# Side-chain replacements in a minibinder against the opy1 PH domain

The target was the PH domain of pleckstrin homology domain protein opy1 from Schizosaccharomyces pombe.

Target sequence: KVLMQGTIHWLHGNLHRWSKCWAVVRGYGMTIYNTNREYKPVKVIPIADIQDVAEINVPESSHKYFFTVITQNKPIEFRVDNEDSLILWVAALKTSID

Starting minibinder sequence: AERVSRRTIARAAAALNQGRAELAGVRSRRGRYRVKRRYAARAAAILRQGAREQPGGAHVYRNLEDHFVWRMFNLV

The two are predicted to dock like this:
Amino acid sequence: KVLMQGTIHWLHGNLHRWSKCWAVVRGYGMTIYNTNREYKPVKVIPIADIQDVAEINVPESSHKYFFTVITQNKPIEFRVDNEDSLILWVAALKTSID
Amino acid sequence: AERVSRRTIARAAAALNQGRAELAGVRSRRGRYRVKRRYAARAAAILRQGAREQPGGAHVYRNLEDHFVWRMFNLV
């Protein structure tokens, strides 16, 4: 079922810009949508493609917490607003890959 | 099958995070650049060793190396 979902930011490589998205983590992987209507996914990251998740700390910012989803292709960077949210997202993803 | 070591990835991420923590005490542009370069190099070396030890995952390690180096110089 849904292990974690919410509005977060992701770094799309071509744009080098943080984009707001609705992300959903399930046992089968992580899906990124433009809105919480979940109409058409912008990106689907199958669980089989996820090799690990790494936390990236930014000690000089109280509003920017980062995690990297390491895939068989390019890593995907995400940003959340607080440490509690970071912990929940990382835990959900690690649960899915385990 | 699993092609990369999570321990290796964790060590590389820790090196990057140590560098970011050290930047908190460095105010000059030149000093910050040297810290960034030092810790980016350390993370890269860990990932390169991972690629040598697990050549089936070399592309993942290389992509992560490129990503972590970029993230060290673009901390926003």

All structures and outcomes here were predicted by a model, and none was tested experimentally.

## Helix 1 and helix 3 along the target's strands

The first step combined R3S, in the binder's N-terminal loop, with A13K in helix 1, and predicted binding was far weaker than for the starting design. R3 had only grazed target Q51, and A13 target A54 and E55, yet the variant could not be placed reliably. Lysine may have been too long for the space beside this strand, although the pair did not separate the two effects.

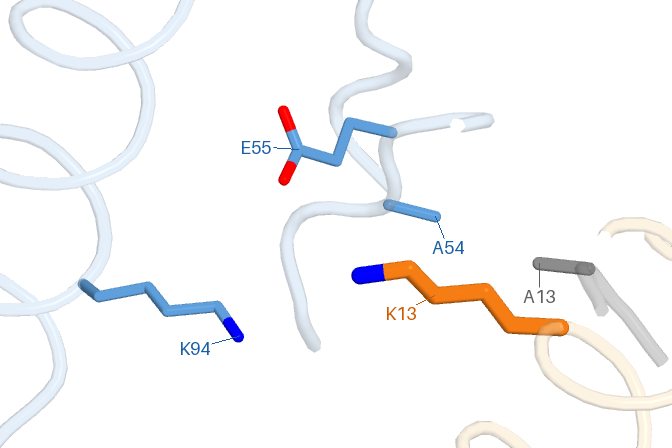
A13K near target A54, E55 and K94, with the old side chain in gray, the new one in orange and target residues in blue. Here and below, any dashes link polar atoms that lie close in one sampled model; the text goes by what most predictions agree on, which may be fewer bonds.

N17Q in helix 1, together with N63Y in helix 3, made the design much less likely to bind, by the model. Both asparagines had hydrogen-bonded to the target backbone, N17 at E55 and N57, and N63 at N73. No dependable pose emerged. Such bonds require a precise reach, so even the extra methylene of glutamine could have mattered, as could the bulk of tyrosine.

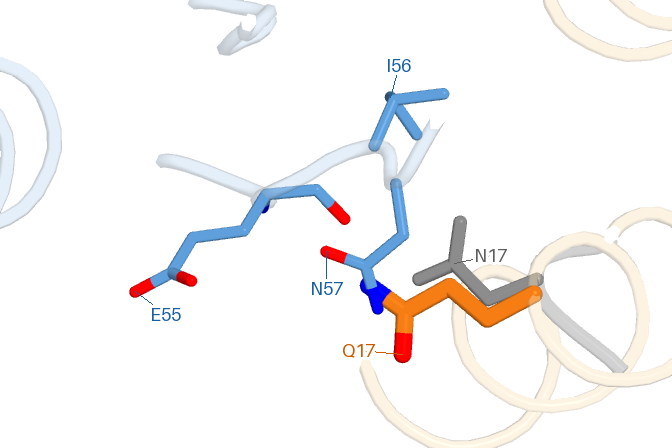
N17Q beside target E55, I56 and N57, with the variant laid onto the earlier design's pose.

The helix 3 replacement H67T was predicted to be strongly deleterious. Histidine had rested against target P75 and E77 and hydrogen-bonded to the glutamate, whereas the variant's position was uncertain. Threonine was probably too short to supply both the ring's surface and its polar contact.

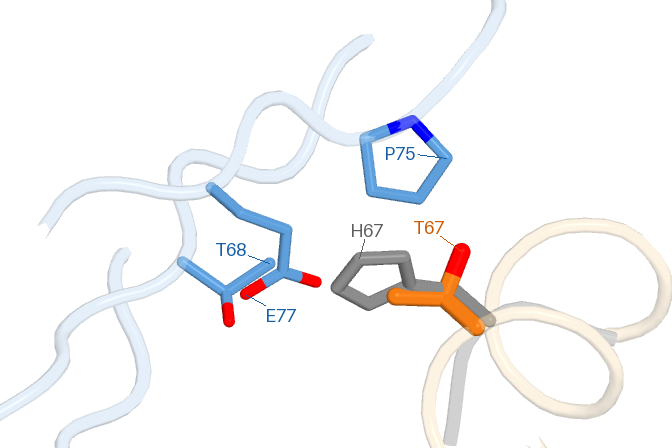
H67T with target T68, P75 and E77.

With I9P in helix 1, predicted binding fell sharply. I9 had lain against target D52 and I70, and the model found no convincing arrangement without it. Proline lacks the amide hydrogen that a helix needs, so it likely distorted the backbone as well as removing a hydrophobic contact.

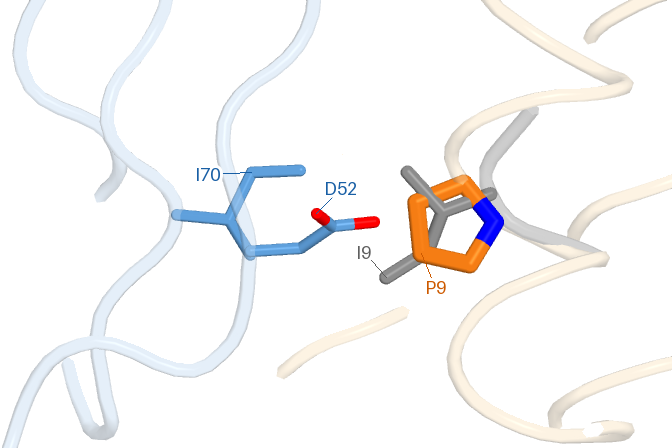
I9P opposite target D52 and I70.

L64Y, in helix 3, also gave much weaker predicted binding. Tyrosine kept the leucine's contacts with target I70 and P75, reached K74 and hydrogen-bonded to the T71 backbone. Elsewhere, despite some gains, binder V4 left target Q51, and binder R6 lost target I97 and its salt bridge to D98. Accommodating the larger ring appeared to come at the expense of the binder's N-terminal contacts.

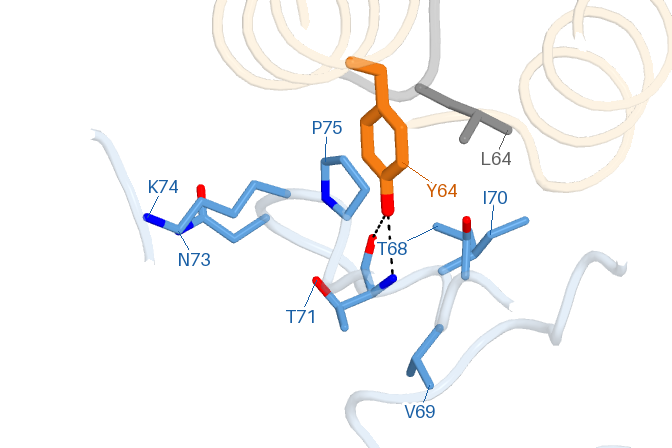
L64Y among target residues including I70, T71, K74 and P75.

By the model, the variant carrying N17F in helix 1 was far less likely to bind. Asparagine had fitted against target I56 and N57 while bonding to the backbone of E55 and N57; a phenyl ring cannot form those bonds, and no reliable complex resulted. This result, consistent with the earlier pair containing N17Q, suggested a need for a short polar side chain.

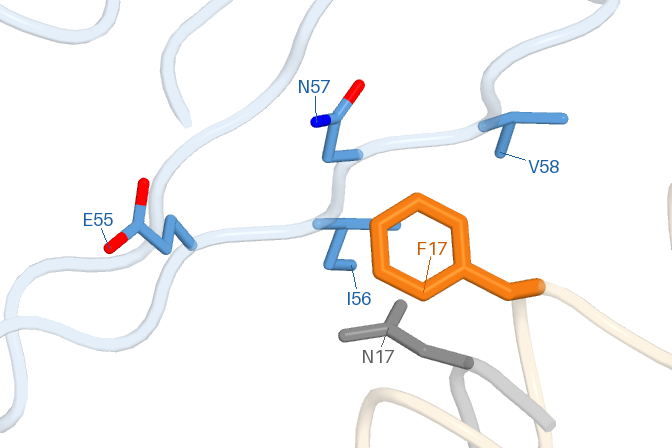
N17F alongside target E55, I56, N57 and V58.

Further along helix 1, A24G was predicted to be highly deleterious. Alanine had touched target E60 and hydrogen-bonded to it through the binder backbone, while glycine held no lasting contact. The binder shifted, gaining interactions around target Q51 and D52 as its L16 and R20 came away from target I56. The flexibility of glycine may have loosened this part of the helix.

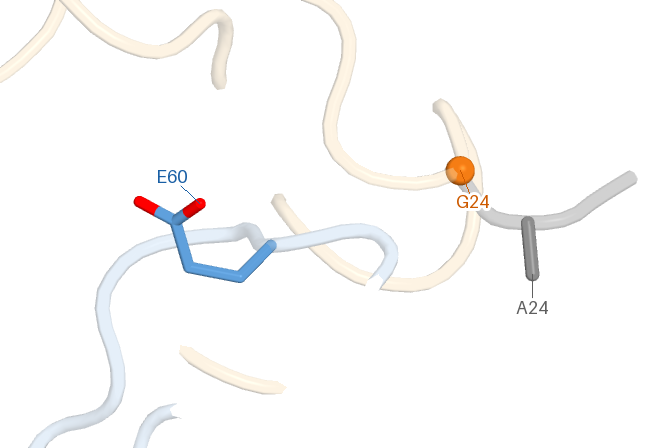
A24G next to target E60.

The next step made A13K alone, and predicted binding was again far weaker. Alanine's slight contact with target A54 and E55 gave way to an unresolved pose. The lysine was therefore sufficient for a large loss without R3S, plausibly because helix 1 passed too close to the strand to admit it.

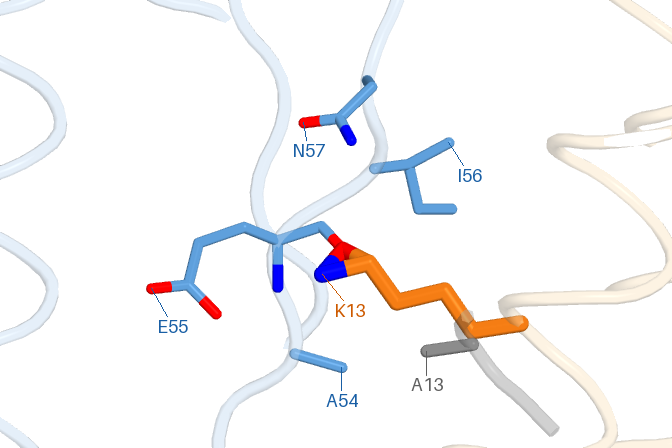
A13K facing target A54, E55, I56 and N57.

H59W in helix 3 left the design much less likely to bind, by the model. H59 had hydrogen-bonded to the backbone of target Q72, and the tryptophan variant had no trustworthy placement. The larger indole may not have fitted beside this target loop. The starting design remained the current lead.

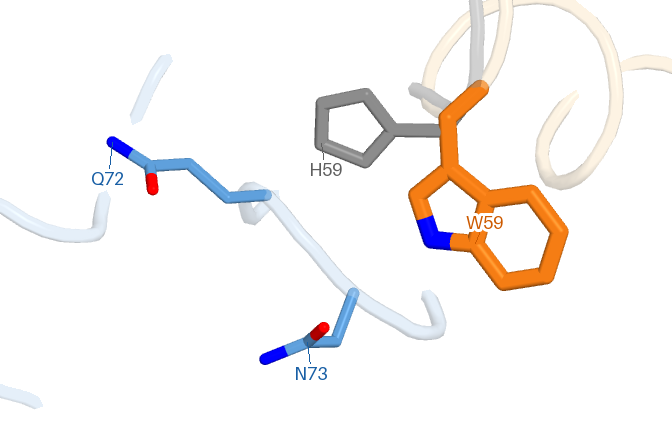
H59W by target Q72 and N73.

## The binder's termini and the margins of the site

A1R at the N-terminus and R32Y in helix 2 were together predicted to be beneficial, and both were carried forward in the current lead. A1 had made no persistent contact, whereas R1 brushed target Q51 and I97. R32 had skimmed target E60, and Y32 had no stable partner on the target. These marginal contacts did not explain the gain, and neither replacement could be credited alone.

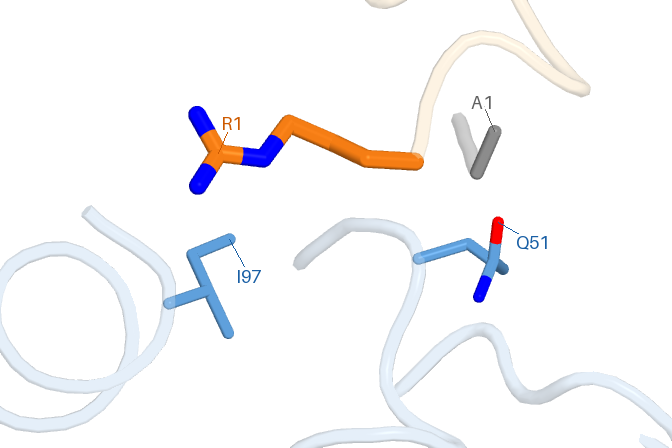
A1R near target Q51 and I97, with the old binder laid onto the new pose.

In the C-terminal loop, L75N was predicted to be neutral and was not retained. Leucine had only a glancing contact with target F66, and asparagine had no consistent one, so the position apparently contributed little in this design.

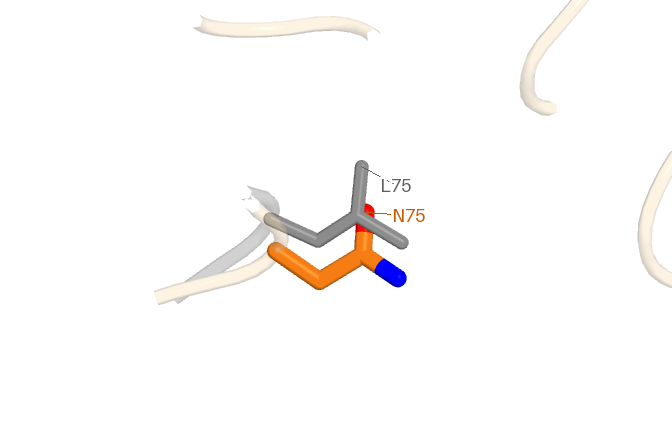
L75N, with no target residue close enough to be drawn.

Predicted binding dropped far below that of the current lead with W70H in helix 3. Tryptophan had covered target L11 and H16, but histidine held neither. Neighboring binder R71 also lost its contacts with target F66 and E77, including the salt bridge. The broad indole probably secured this end of the helix in a way the smaller ring could not.

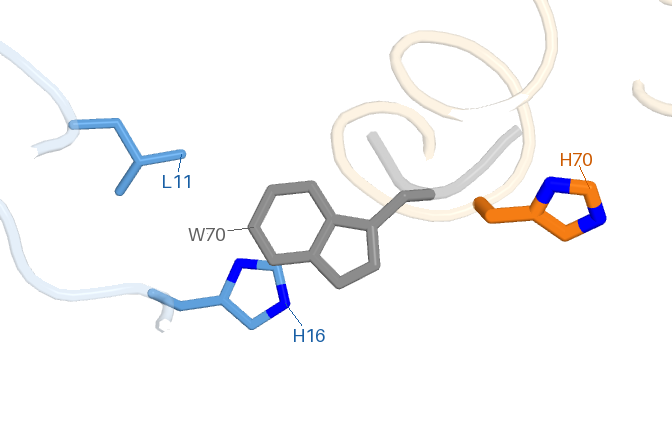
W70H with target L11 and H16.

Pairing R1L at the N-terminus with R6H in helix 1 was predicted to be strongly deleterious. L1 gave up the faint contacts of R1. H6 stayed against target D52 and hydrogen-bonded to it, but lacked the arginine's contact with target I97 and its salt bridge to D98. Lost reach and charge at position 6 offered a plausible explanation, though R6H was not tested alone.

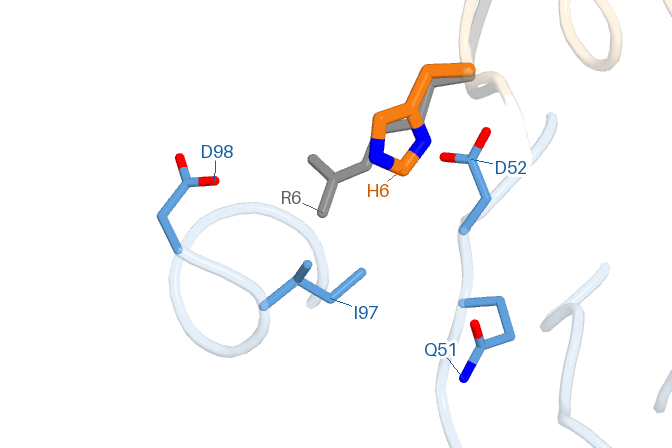
R6H amid target Q51, D52, I97 and D98.

## The strand surface around target I56 and its adjoining loops

R3L in the N-terminal loop and A13L in helix 1 produced a design far less likely to bind, by the model. R3 had lightly touched target Q51 and Q72, and A13 target A54, E55 and I56; the variant could not be positioned with confidence. Crowding at position 13 would fit both leucine and lysine, although R3L may have contributed.

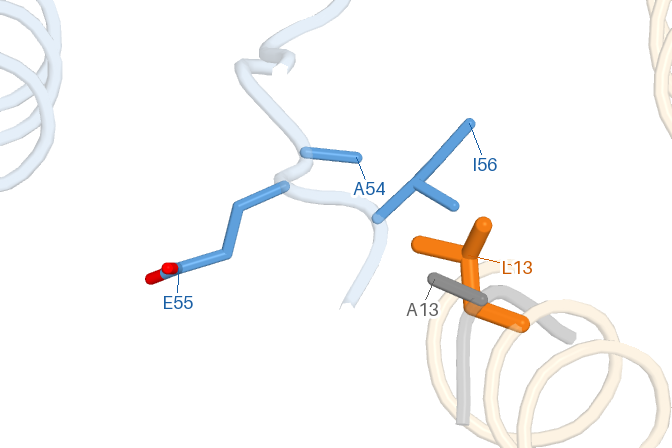
A13L opposite target A54, E55 and I56.

R71L in helix 3 gave stronger predicted binding and became part of the current lead. Arginine had lain against target F66 and E77 and formed a salt bridge with the latter. Leucine still touched E77, without the charge pairing. Binder F68 gained contact with target T68, and binder L75 with target F66, while binder R20 and H67 ceased to press against target I56 and E77, respectively. A compact hydrophobic residue may have let the helix settle onto the strands, outweighing the lost salt bridge.

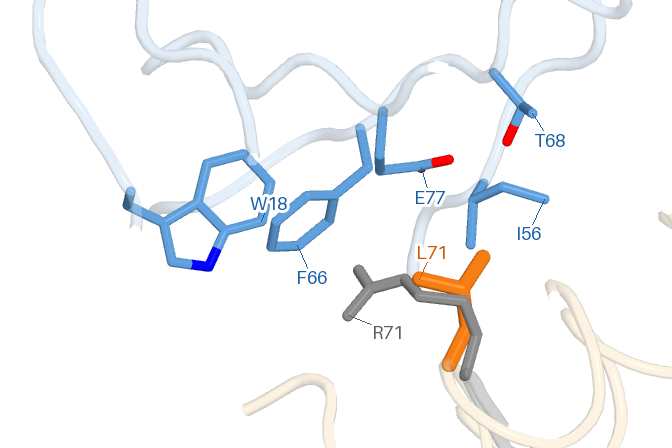
R71L with target W18, I56, F66, T68 and E77.

One helical turn away, F68Q greatly weakened predicted binding relative to this lead. Phenylalanine had spanned target I56 and T68, and the glutamine variant yielded no credible pose. A flexible polar amide was presumably a poor cover for the nonpolar surfaces of those strand residues.

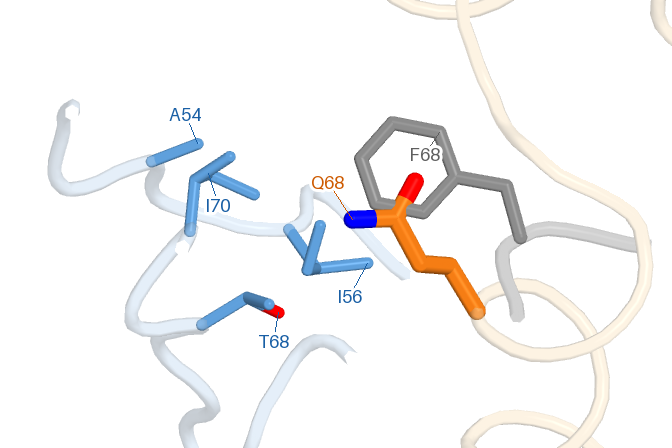
F68Q over target A54, I56, T68 and I70.

The model rated V60S, also in helix 3, as highly deleterious. Valine had leaned on target Q72, whereas serine hydrogen-bonded to target Q51. Binder N63 gained packing against target N73, but binder R6 lost target I97 and binder L16 lost target I56. The new hydrogen bond apparently did not compensate for packing lost across the interface.

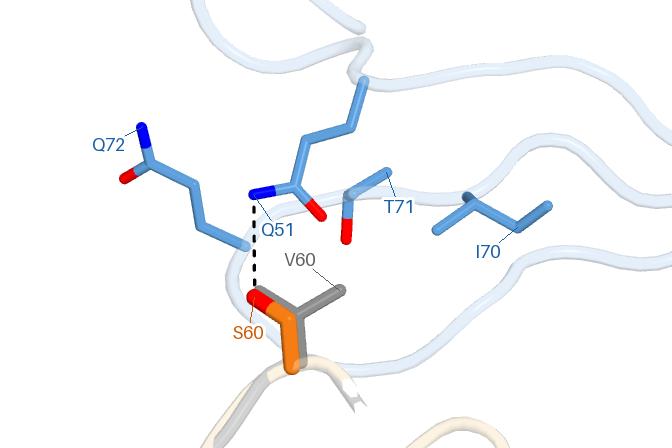
V60S near target Q51, I70, T71 and Q72.

When V4H in the N-terminal loop was combined with V60H, predicted binding was much weaker. V4 had been at the edge of contact with target Q51 and V60 had sat against target Q72, but the variant's placement was unreliable. A preference for a compact nonpolar residue at position 60 would fit both serine and histidine, although an effect of V4H could not be excluded.

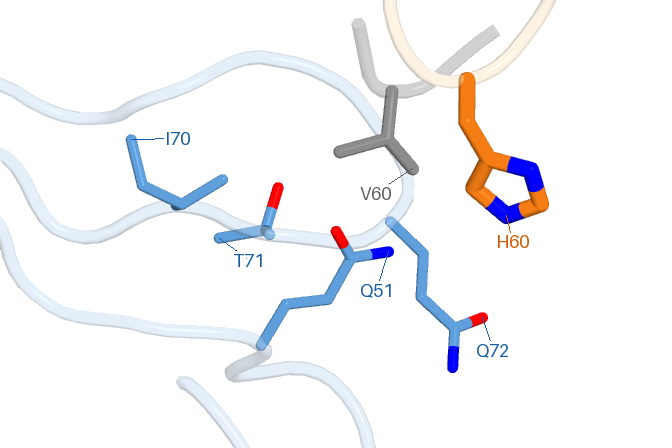
V60H beside target Q51, I70, T71 and Q72.

R20F in helix 1 made the design more likely to bind, by the model, and was kept. In the current lead, R20 had rested only on target V58. Phenylalanine lay across target I56, N57 and V58, and the backbone of binder A24 regained its hydrogen bond to target E60. The flat ring probably suited the hydrophobic isoleucine and valine better than a charged, flexible chain did.

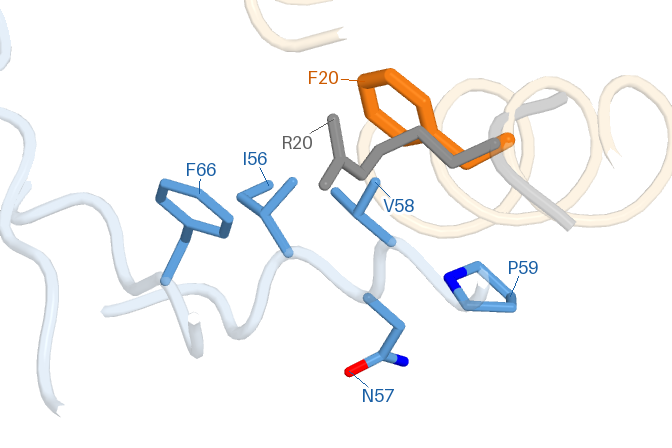
R20F with target I56, N57, V58, P59 and F66.

## The interface as a whole

The best design carried A1R, R20F, R32Y and R71L, and its predicted binding was far stronger than that of the starting design, with a confidently modelled interface.

Final sequence: RERVSRRTIARAAAALNQGFAELAGVRSRRGYYRVKRRYAARAAAILRQGAREQPGGAHVYRNLEDHFVWLMFNLV

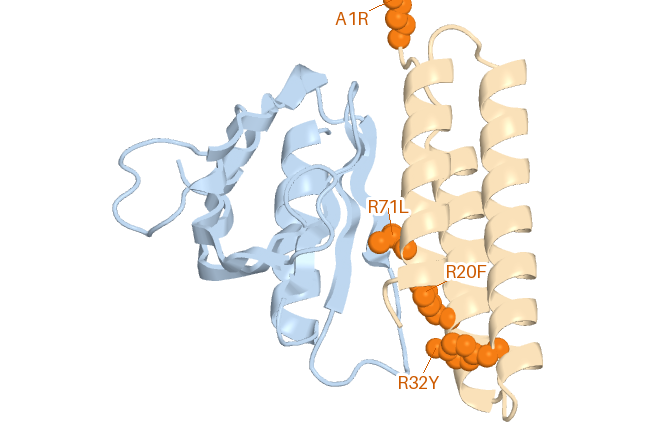
The whole final complex, with the target in pale blue, the binder in pale orange and side chains that differ from the start as orange spheres.

The predictions favored hydrophobic cover for the target's strands. Binder L16, F20, F68 and L71 gathered around target I56, binder I9 and L64 met target I70, and the large ring of binder W70 covered target L11 and H16. At binder positions 20 and 71, nonpolar side chains were preferred to arginine, even at the cost of a salt bridge at 71.

Around that core, the favored designs kept polar groups of suitable reach: asparagines at binder positions 17 and 63 for the target backbone, histidine at 67 for target E77, and arginine at 6 for target D98. The evidence for positions 6 and 63 came only from paired replacements, as did that for R1 and Y32. Alanine was favored at binder positions 13 and 24, and valine at 60.

The predictions argued against added bulk at binder positions 13, 17, 59 and 64, against proline at 9 or glycine at 24 within helix 1, and against smaller polar substitutes at 60, 68 and 70. They also disfavored gaining a local hydrogen bond at the price of packing elsewhere in the interface.